An arginine on a β-strand, with more arginines and an exposed leucine nearby, marked the site where an antibody Fv was modelled against the C2 domain of extended synaptotagmin-3 from Xenopus tropicalis. All structures and binding outcomes described here came from structure prediction, and none was measured.

Target sequence: MTGEVEVSVRYASLRRCLVVLINSCRNLIQCSSNGADPYVRIYLLPDRKWSGRKKTSVKRKTLNPQYNERFEFLVSQEEAKKRMLDVAVKNNRGFGSHERKELGKVLVDLSCDDLVKGFTKWF

Starting antibody: VH: QVQLQESGPGLVKPSETLSLTCTVSGFSVSSYDLHWVRQAPGKGLEWLGVIAYGGGTAYNTPFTSRLTISVDTSKNQFSLKLSSVTAADTAVYYCARGESEVIDHWGQGTLVTVSS VL: EIVLTQSPDFQSVTPKEKVTITCRASQSVMYELHWYQQKPDQSPKLLIKHARNLASGIPSRFSGSGSGTDFTLTINSLEAEDAATYYCQQSKTDPWTFGQGTKLEIK

Computed backbone of the complex, before any changes:
């Protein structure tokens, strides 16, 4: 684990979707002398298809990016509670770099008693 | 360009039903959440309810027995009916569009007065 | 029901000053707190969505901060056109609720 990501999760009953907010990361590890260009990629497991993949924008030259980016997954609350979010922080390099580094990865457990109430945690 | 326009009677008698229509352009009523919000003269904003993408409804607690929000996709309109009105229902009524649980566009509002 | 309490109710302000308006929720709304501007005889207009995100077309002198129960709208250098009533609104919990409003007038 090479840093932390703050994630907010709740279930929107009327819209029948899981709402995931990627707030920010902090204390990411520098992969080179130029720091990192982090972004966050999310799957709602077991779905790993490209159509289910969500990602934030890229923030350049920071180890403490601020995103405030909101994502929705169409899923019932009962089904969401059986699943996990696969949240990965990646380093996006510009042209001339052929290495994309994963800066951290966490599985977020959605088996909360009251997902409608939701939670915000650093991981 | 996204636009919403309220229409309906400006004067309603007590105990009758207030009925308003929102005509929209620049988007389809079938693709967004559709809200009604009101503002009594000199007062703040009061959320009345929503019909969500997919057809589900939610109404503010005092209105659950009196309020109906419905959609007419063929006319690209949605409507509000508020039954058994009293003077307390006098307000400017706004229709509005929702996206990602945010109201991002508002109609111009129409004053409805409840008076005998 | 979540009660949103704004402070102050009213403020007379001078152009070029920094203005801060607060919104306190009776229970956590996470980041689902939005700000609207309503000028006299006009419809409300979205300023800030999801606590911190500036809505399209809104000048950068406006900003939002906070999460959970305590939120702030800031106008960094007030302009005369910013005289309006400002409302916070939560979308976390049904029913959706608005704060009571904060009226800004130019001195």
């Amino acid at each position: 684990m090479t840093g932390e990501v703050e994630v907010s999760v709740r279930y929107a009953s009327l819209r029948r979707c899981l709402v995931v907010l990627i707030n920010s990361c902090r204390n990411l590890i520098q992969c080179s002398s130029n720091g990192a260009d982090p972004y966050v990629r999310i799957y709602l497991l077991p779905d790993r298809k490209w159509s289910g993949r969500k990602k934030t924008s890229v923030k350049r030259k920071t180890l403490n990016p601020q995103y405030n980016e909101r994502f929705e997954f169409l899923v019932s609350q009962e089904e969401a509670k059986k699943r996990m979010l696969d949240v990965a922080v990646k380093n996006n390099r510009g042209f001339g770099s052929h290495e994309r580094k994963e800066l951290g990865k966490v599985l977020v457990d959605l088996s909360c008693d009251d997902l409608v109430k939701g939670f915000t945690k650093w991981f | 360009q996204v636009q919403l326009q309220e229409s309906g009677p400006g004067l309603v008698k007590p105990s009758e039903t207030l009925s308003l229509t929102c005509t929209v352009s620049g988007f389809s009523v079938s693709s967004y959440d559709l809200h009604w919000v009101r503002q009594a003269p000199g007062k703040g904003l009061e959320w009345l309810g929503v019909i969500a993408y997919g057809g589900g409804t939610a109404y503010n607690t005092p209105f659950t027995s009196r309020l109906t929000i419905s959609v007419d996709t063929s006319k690209n309109q949605f409507s509000l009916k508020l039954s058994s009105v009293t003077a307390a229902d006098t307000a400017v009524y706004y229709c509005a569009r929702g996206e990602s649980e945010v109201i991002d566009h508002w109609g111009q509002g129409t004053l409805v007065t409840v008076s005998s | 029901e979540i009660v949103l309490t704004q402070s102050p109710d009213f403020q007379s302000v001078t152009p070029k000053e920094k203005v801060t308006i607060t919104c306190r929720a009776s229970q956590s709304v996470m980041y689902e707190l939005h700000w609207y501007q309503q000028k006299p005889d006009q419809s409300p207009k979205l300023l800030i969505k999801h606590a911190r995100n500036l809505a399209s077309g809104i000048p950068s002198r406006f900003s939002g901060s906070g999460s959970g129960t305590d939120f702030t709208l800031t106008i960094n250098s007030l302009e005369a056109e910013d005289a309006a009533t400002y409302y916070c609104q939560q979308s976390k919990t049904d029913p959706w609720t608005f704060g009571q409003g904060t009226k800004l007038e130019i001195k």

Residues were numbered sequentially along each chain, not by an antibody scheme. In the starting model, that arginine, target Arg10, and its neighbour Arg70 formed salt bridges with heavy-chain Glu101 and light-chain Glu32. Nearby, the heavy chain met Leu14 and Arg15 on a target helix. Each mutant was built from and compared with the baseline, meaning the best design up to that point.

Heavy-chain A52E + light-chain H50Y was predicted to bind far more weakly than the starting antibody. Heavy-chain Ala52 in CDR-H2 had rested against target Leu14, and light-chain His50 in CDR-L2 against target Arg70. The mutant could not be placed reliably, so its contacts were unknown. A carboxylate beside a leucine and a larger ring beside the arginine were both plausible liabilities, but their effects could not be separated.

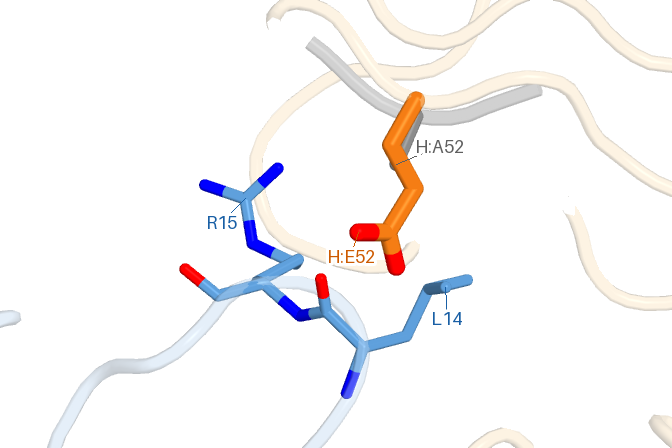
Heavy-chain A52E overlaid on the earlier pose, with the old side chain in gray, the new one in orange, and target Leu14 and Arg15 in blue. Each close-up shows one of several predicted models, with close polar atoms joined by dashes; the text goes by what most predictions agree on, which may be fewer bonds.

The light-chain M30E mutant was predicted to bind much more weakly. Met30 in CDR-L1 had lain across target Ser8, Arg10, Gly118 and Phe119, whereas glutamate gave no dependable model of the complex. An acid might have seemed a natural partner for Arg10, but this spot probably needed a nonpolar side chain that could be covered without the cost of stripping water from a charge.

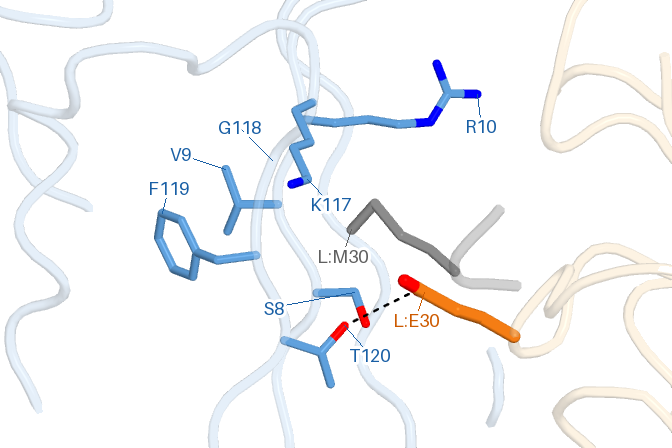
Light-chain M30E beside target Ser8, Arg10, Gly118 and Phe119.

With heavy-chain D33I, the antibody was predicted to bind far more weakly. Asp33 in CDR-H1 had formed a salt bridge with target Arg15, which isoleucine could only lean against. The backbone hydrogen bond from heavy-chain Ser100 to target Arg70 also disappeared, and heavy-chain Glu101 came close to the like-charged target Glu72. New packing between light-chain Trp96 and target Leu14 evidently did not compensate.

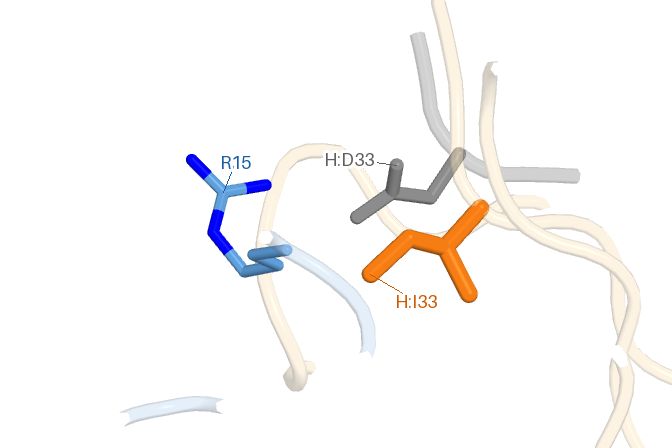
Heavy-chain D33I beside target Arg15.

Light-chain E32Y gave a mutant predicted to bind much more weakly. Glu32 in CDR-L1 had lain against target Arg10 and paired its charge with both Arg10 and Arg70. No trustworthy arrangement emerged for the tyrosine version. The likely explanation was that a bulky neutral ring could not replace an acid shared by neighbouring positive charges.

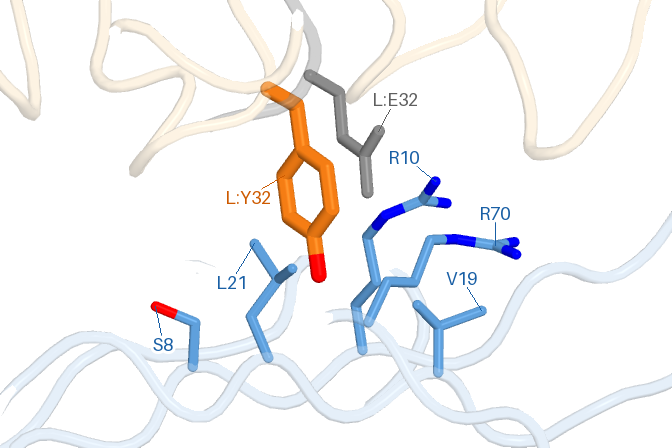
Light-chain E32Y with target Arg10, Val19, Leu21 and Arg70.

The double mutant heavy-chain A58L + light-chain S91D was predicted to bind far more weakly. Heavy-chain Ala58 in CDR-H2 had only grazed target Leu14, and light-chain Ser91 in CDR-L3 had been just as marginal against target Arg10. Leucine near leucine and aspartate near arginine looked complementary, yet the complex could not be modelled with confidence. The old contacts did not explain the loss or show which mutation caused it.

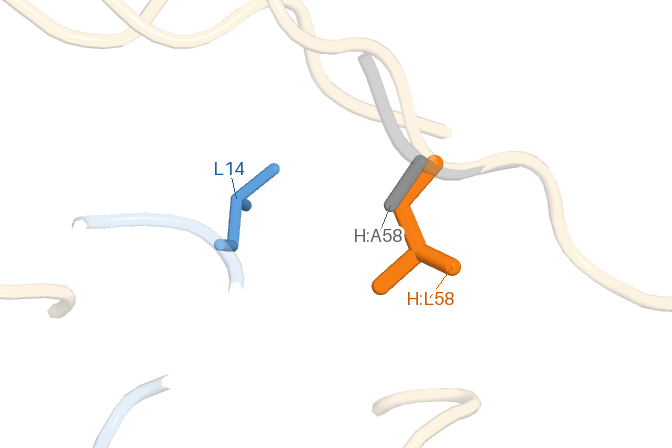
Heavy-chain A58L beside target Leu14.

Heavy-chain A52V was predicted to bind more tightly. Valine sat against target Leu14 as alanine had, with no contacts gained or lost elsewhere. Its extra methyl groups probably made a fuller hydrophobic fit with the leucine, which the charged glutamate tried earlier at this position would have been poorly suited to provide. A52V was carried forward into the baseline.

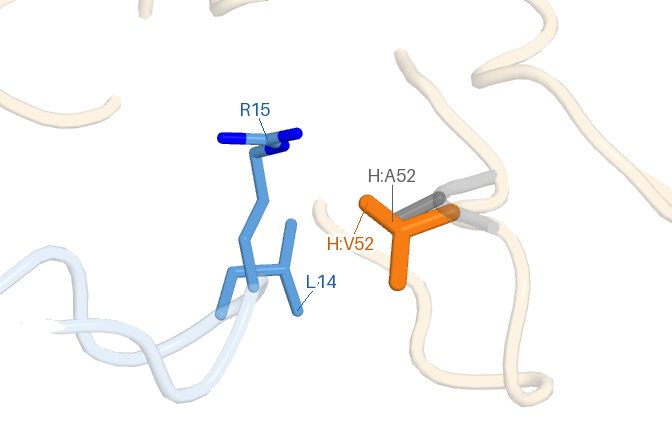
Heavy-chain A52V with target Leu14 and Arg15.

On that baseline, light-chain K92E was predicted to bind much more weakly. Lys92 in CDR-L3 had packed against target Arg10 and Lys117, making a backbone hydrogen bond to the former and a hydrogen bond to the backbone of the latter. The glutamate mutant had no reliable placement. Glutamate is shorter than lysine and its side chain cannot donate to a backbone carbonyl, which may have mattered more than any attraction to the basic surface.

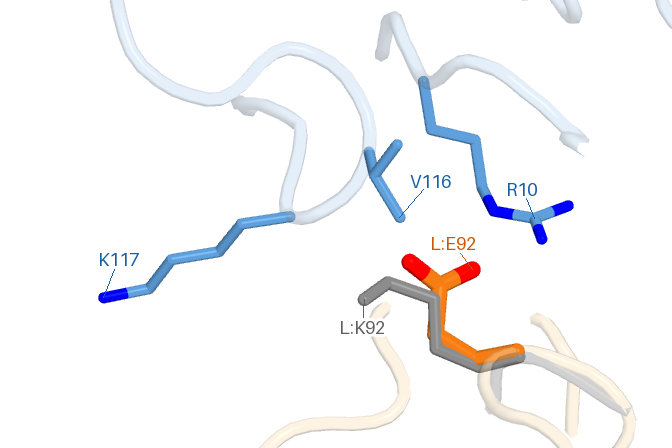
Light-chain K92E overlaid on the earlier pose, with target Arg10, Val116 and Lys117.

The heavy-chain D33W mutant was predicted to bind far more weakly. It gave up the aspartate that paired with target Arg15, and its position on the target was left uncertain. Tryptophan can stack against arginine in other settings, but here the missing charge, perhaps compounded by the size of the ring, appeared to dominate.

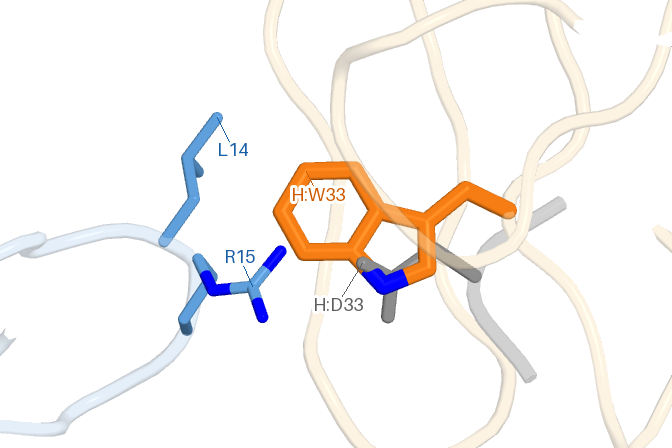
Heavy-chain D33W with target Leu14 and Arg15.

Carrying light-chain E32K, the antibody was predicted to bind much more weakly. The mutation put a positive charge where glutamate had bridged target Arg10 and Arg70, and no credible complex resulted. Repulsion was a reasonable suspect, although the large loss with neutral tyrosine suggested that removing the acid was already costly.

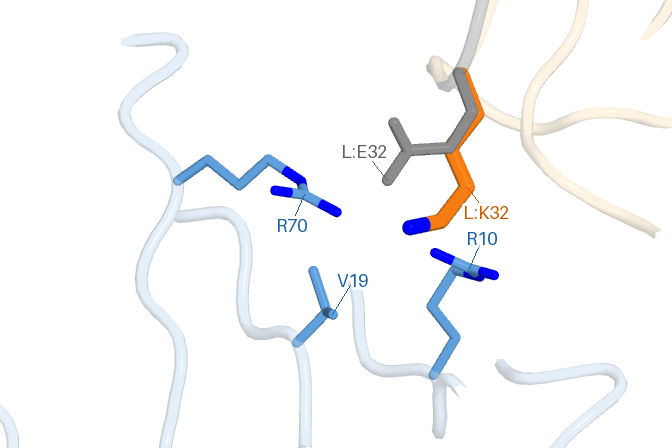
Light-chain E32K overlaid on the earlier pose, with target Arg10, Val19 and Arg70.

Light-chain M30L left predicted binding about the same. Leucine kept methionine's contacts with target Arg10, Gly118 and Phe119 but not with Ser8, and light-chain Lys92 stopped packing against Arg10. Set beside the glutamate result, this suggested that hydrophobic character mattered more at position 30 than exact shape. The baseline kept methionine.

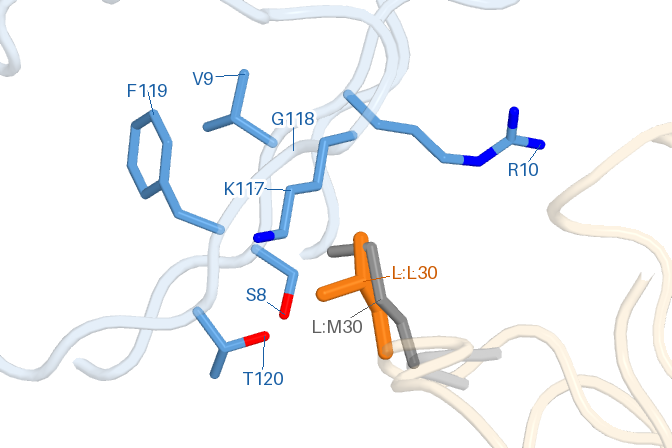
Light-chain M30L beside target Ser8, Arg10, Gly118 and Phe119.

The light-chain Y31F mutant was predicted to bind more tightly. In the baseline, Tyr31 of CDR-L1 had rested on target Leu21 and Asn23. Phenylalanine kept Leu21 and exchanged Asn23 for target Ser8, Val19 and Arg70, while light-chain Met30 lost its packing with target Ser8 and Phe119. With no hydroxyl needing a polar partner, the ring probably settled better onto the hydrophobic strand surface formed by Val19 and Leu21. Y31F joined heavy-chain A52V in the baseline.

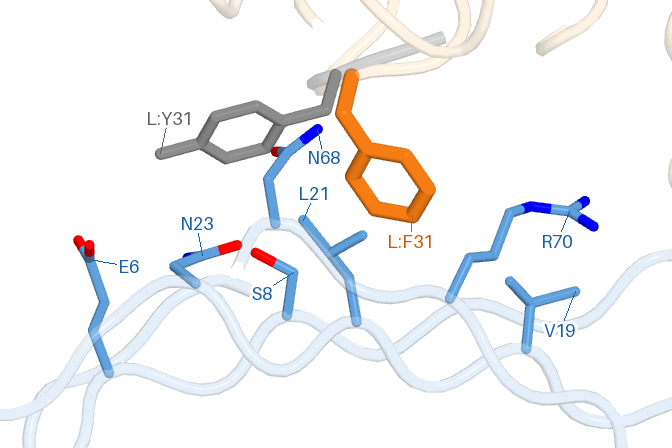
Light-chain Y31F among target Ser8, Val19, Leu21, Asn23 and Arg70.

Heavy-chain S31N was predicted to bind about as tightly as the baseline. Neither serine nor asparagine at this CDR-H1 position made a lasting contact with the target, so exchanging one small polar residue for another presumably had little to act on. The mutation was not kept.

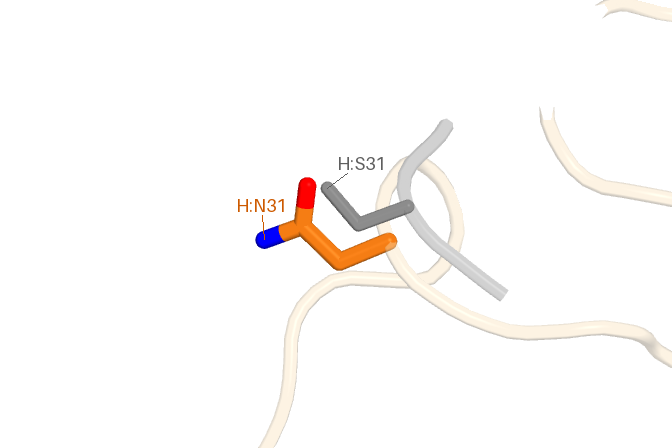
Heavy-chain S31N, with no target residue near enough to be drawn.

With heavy-chain A58G, the antibody was predicted to bind more weakly. Alanine and glycine both only brushed target Leu14, so the contacts offered no clear explanation. Removing the methyl group may have loosened this part of CDR-H2 or taken a little cover from the leucine. Alanine stayed in the baseline.

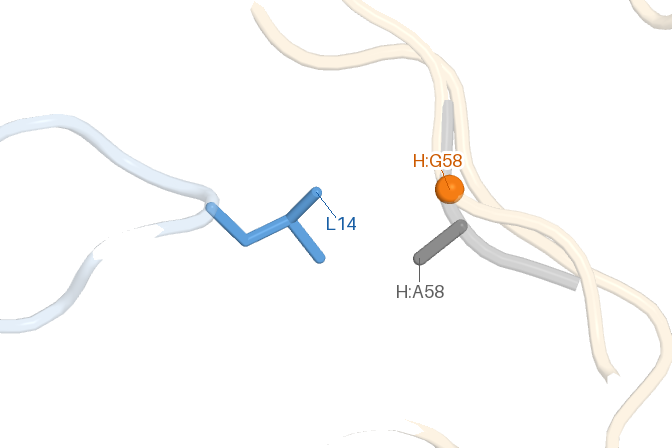
Heavy-chain A58G beside target Leu14.

Heavy-chain D33T gave a mutant predicted to bind more weakly. Threonine touched target Arg15 but could not pair with its charge, and heavy-chain Glu101 picked up a salt bridge to that arginine instead. This substitute pairing, along with threonine's modest size, may have explained why the loss was smaller than with isoleucine or tryptophan.

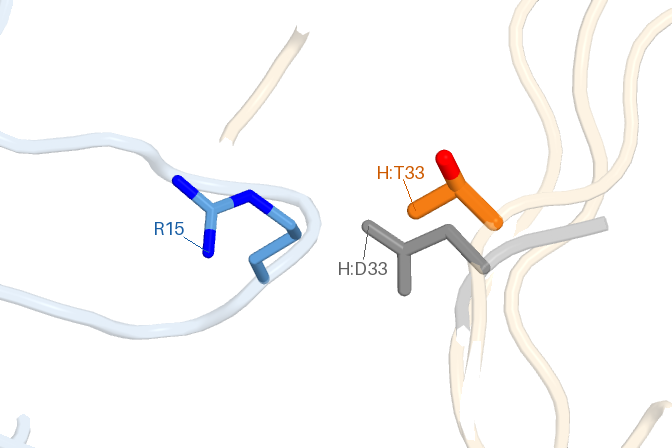
Heavy-chain D33T beside target Arg15.

The heavy-chain G54N + G56N mutant was predicted to bind more tightly. In CDR-H2, Gly54 had made no consistent contact and Gly56 had scarcely reached target Leu14. Both asparagines hydrogen-bonded to the backbone of Leu14, and Asn56 also packed against that residue. Heavy-chain Tyr53 gained packing with target Arg15 and a hydrogen bond to its backbone. The amides seemed to let the loop engage exposed main-chain groups of the target helix, though neither mutation was tested alone. Both entered the baseline.

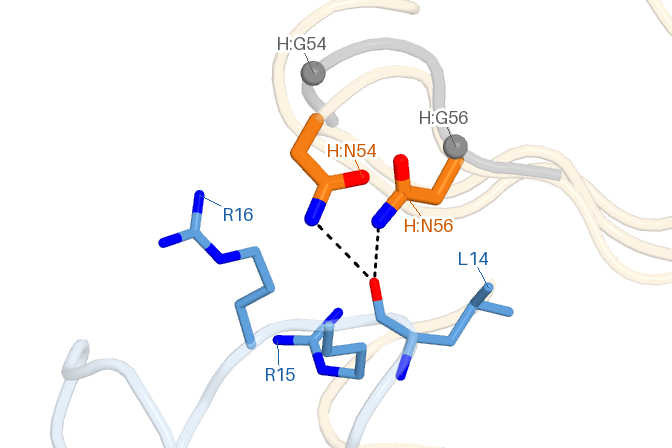
Heavy-chain G54N + G56N with target Leu14, Arg15 and Arg16.

Against the updated baseline, heavy-chain D33Y was predicted to bind far more weakly. Tyrosine lay against target Arg15 in place of the salt bridge, and other heavy-chain contacts went too: Tyr53 lost its hydrogen bond to the Arg15 backbone, Asn56 its packing with target Leu14, and Ser100 its backbone hydrogen bond to target Arg70. The large ring probably disturbed the surrounding loops as well as removing the charge.

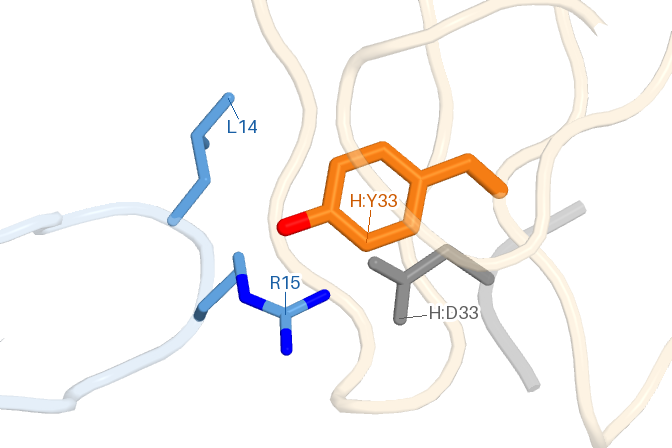
Heavy-chain D33Y with target Leu14 and Arg15.

Heavy-chain A58G, repeated with the asparagines present, left predicted binding essentially unchanged. Ala58 by then packed against target Leu14, which glycine hardly reached. Heavy-chain Asn56 also lost its packing with Leu14, while light-chain Met30 regained contact with target Ser8. The new CDR-H2 hydrogen bonds may have made the methyl group more dispensable than before, but the contacts did not settle this. The baseline retained alanine.

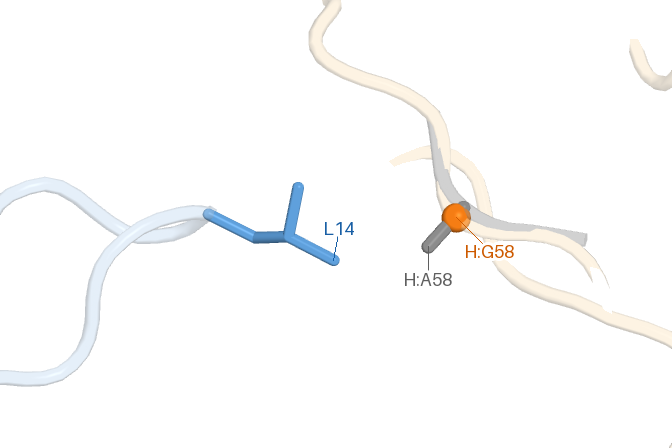
Heavy-chain A58G next to target Leu14.

The best design overall carried heavy-chain A52V + G54N + G56N and light-chain Y31F. It was predicted to bind far more tightly than the starting antibody, and its interface was modelled with confidence.

Final antibody: VH: QVQLQESGPGLVKPSETLSLTCTVSGFSVSSYDLHWVRQAPGKGLEWLGVIVYNGNTAYNTPFTSRLTISVDTSKNQFSLKLSSVTAADTAVYYCARGESEVIDHWGQGTLVTVSS VL: EIVLTQSPDFQSVTPKEKVTITCRASQSVMFELHWYQQKPDQSPKLLIKHARNLASGIPSRFSGSGSGTDFTLTINSLEAEDAATYYCQQSKTDPWTFGQGTKLEIK

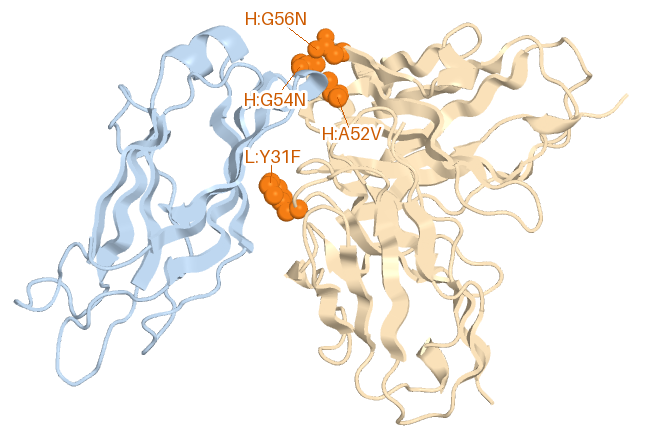
The whole final complex, with the target in pale blue, the antibody in pale orange, and side chains that differ from the start as orange spheres.

Taken together, the predictions favored a binder that met the target's arginines with precisely placed acids. Light-chain Glu32 and heavy-chain Glu101 paired with target Arg10 and Arg70, and heavy-chain Asp33 with target Arg15. Every replacement of Asp33 or Glu32 weakened predicted binding, whereas the case for Glu101 rested on its modelled contacts alone. The same caveat applied to light-chain Arg52 and Asn53, which hydrogen-bonded to target Asn23 and Asn68, respectively.

Around those charges, the predictions favored close nonpolar packing and hydrogen bonds to the target backbone. That meant valine at heavy-chain 52 against target Leu14, phenylalanine at light-chain 31 over target Val19 and Leu21, and methionine or leucine at light-chain 30. It also meant the pair of asparagines at heavy-chain 54 and 56 along the Leu14 backbone, and lysine at light-chain 92 reaching the backbone of target Val116 and Lys117. Alanine was the safest residue tried at heavy-chain 58. The changes to avoid were replacing the acids at heavy-chain 33 and light-chain 32, especially with bulky side chains, and adding glutamate at light-chain 30 or 92, where a nearby target arginine was not enough to make a negative charge favorable in the models.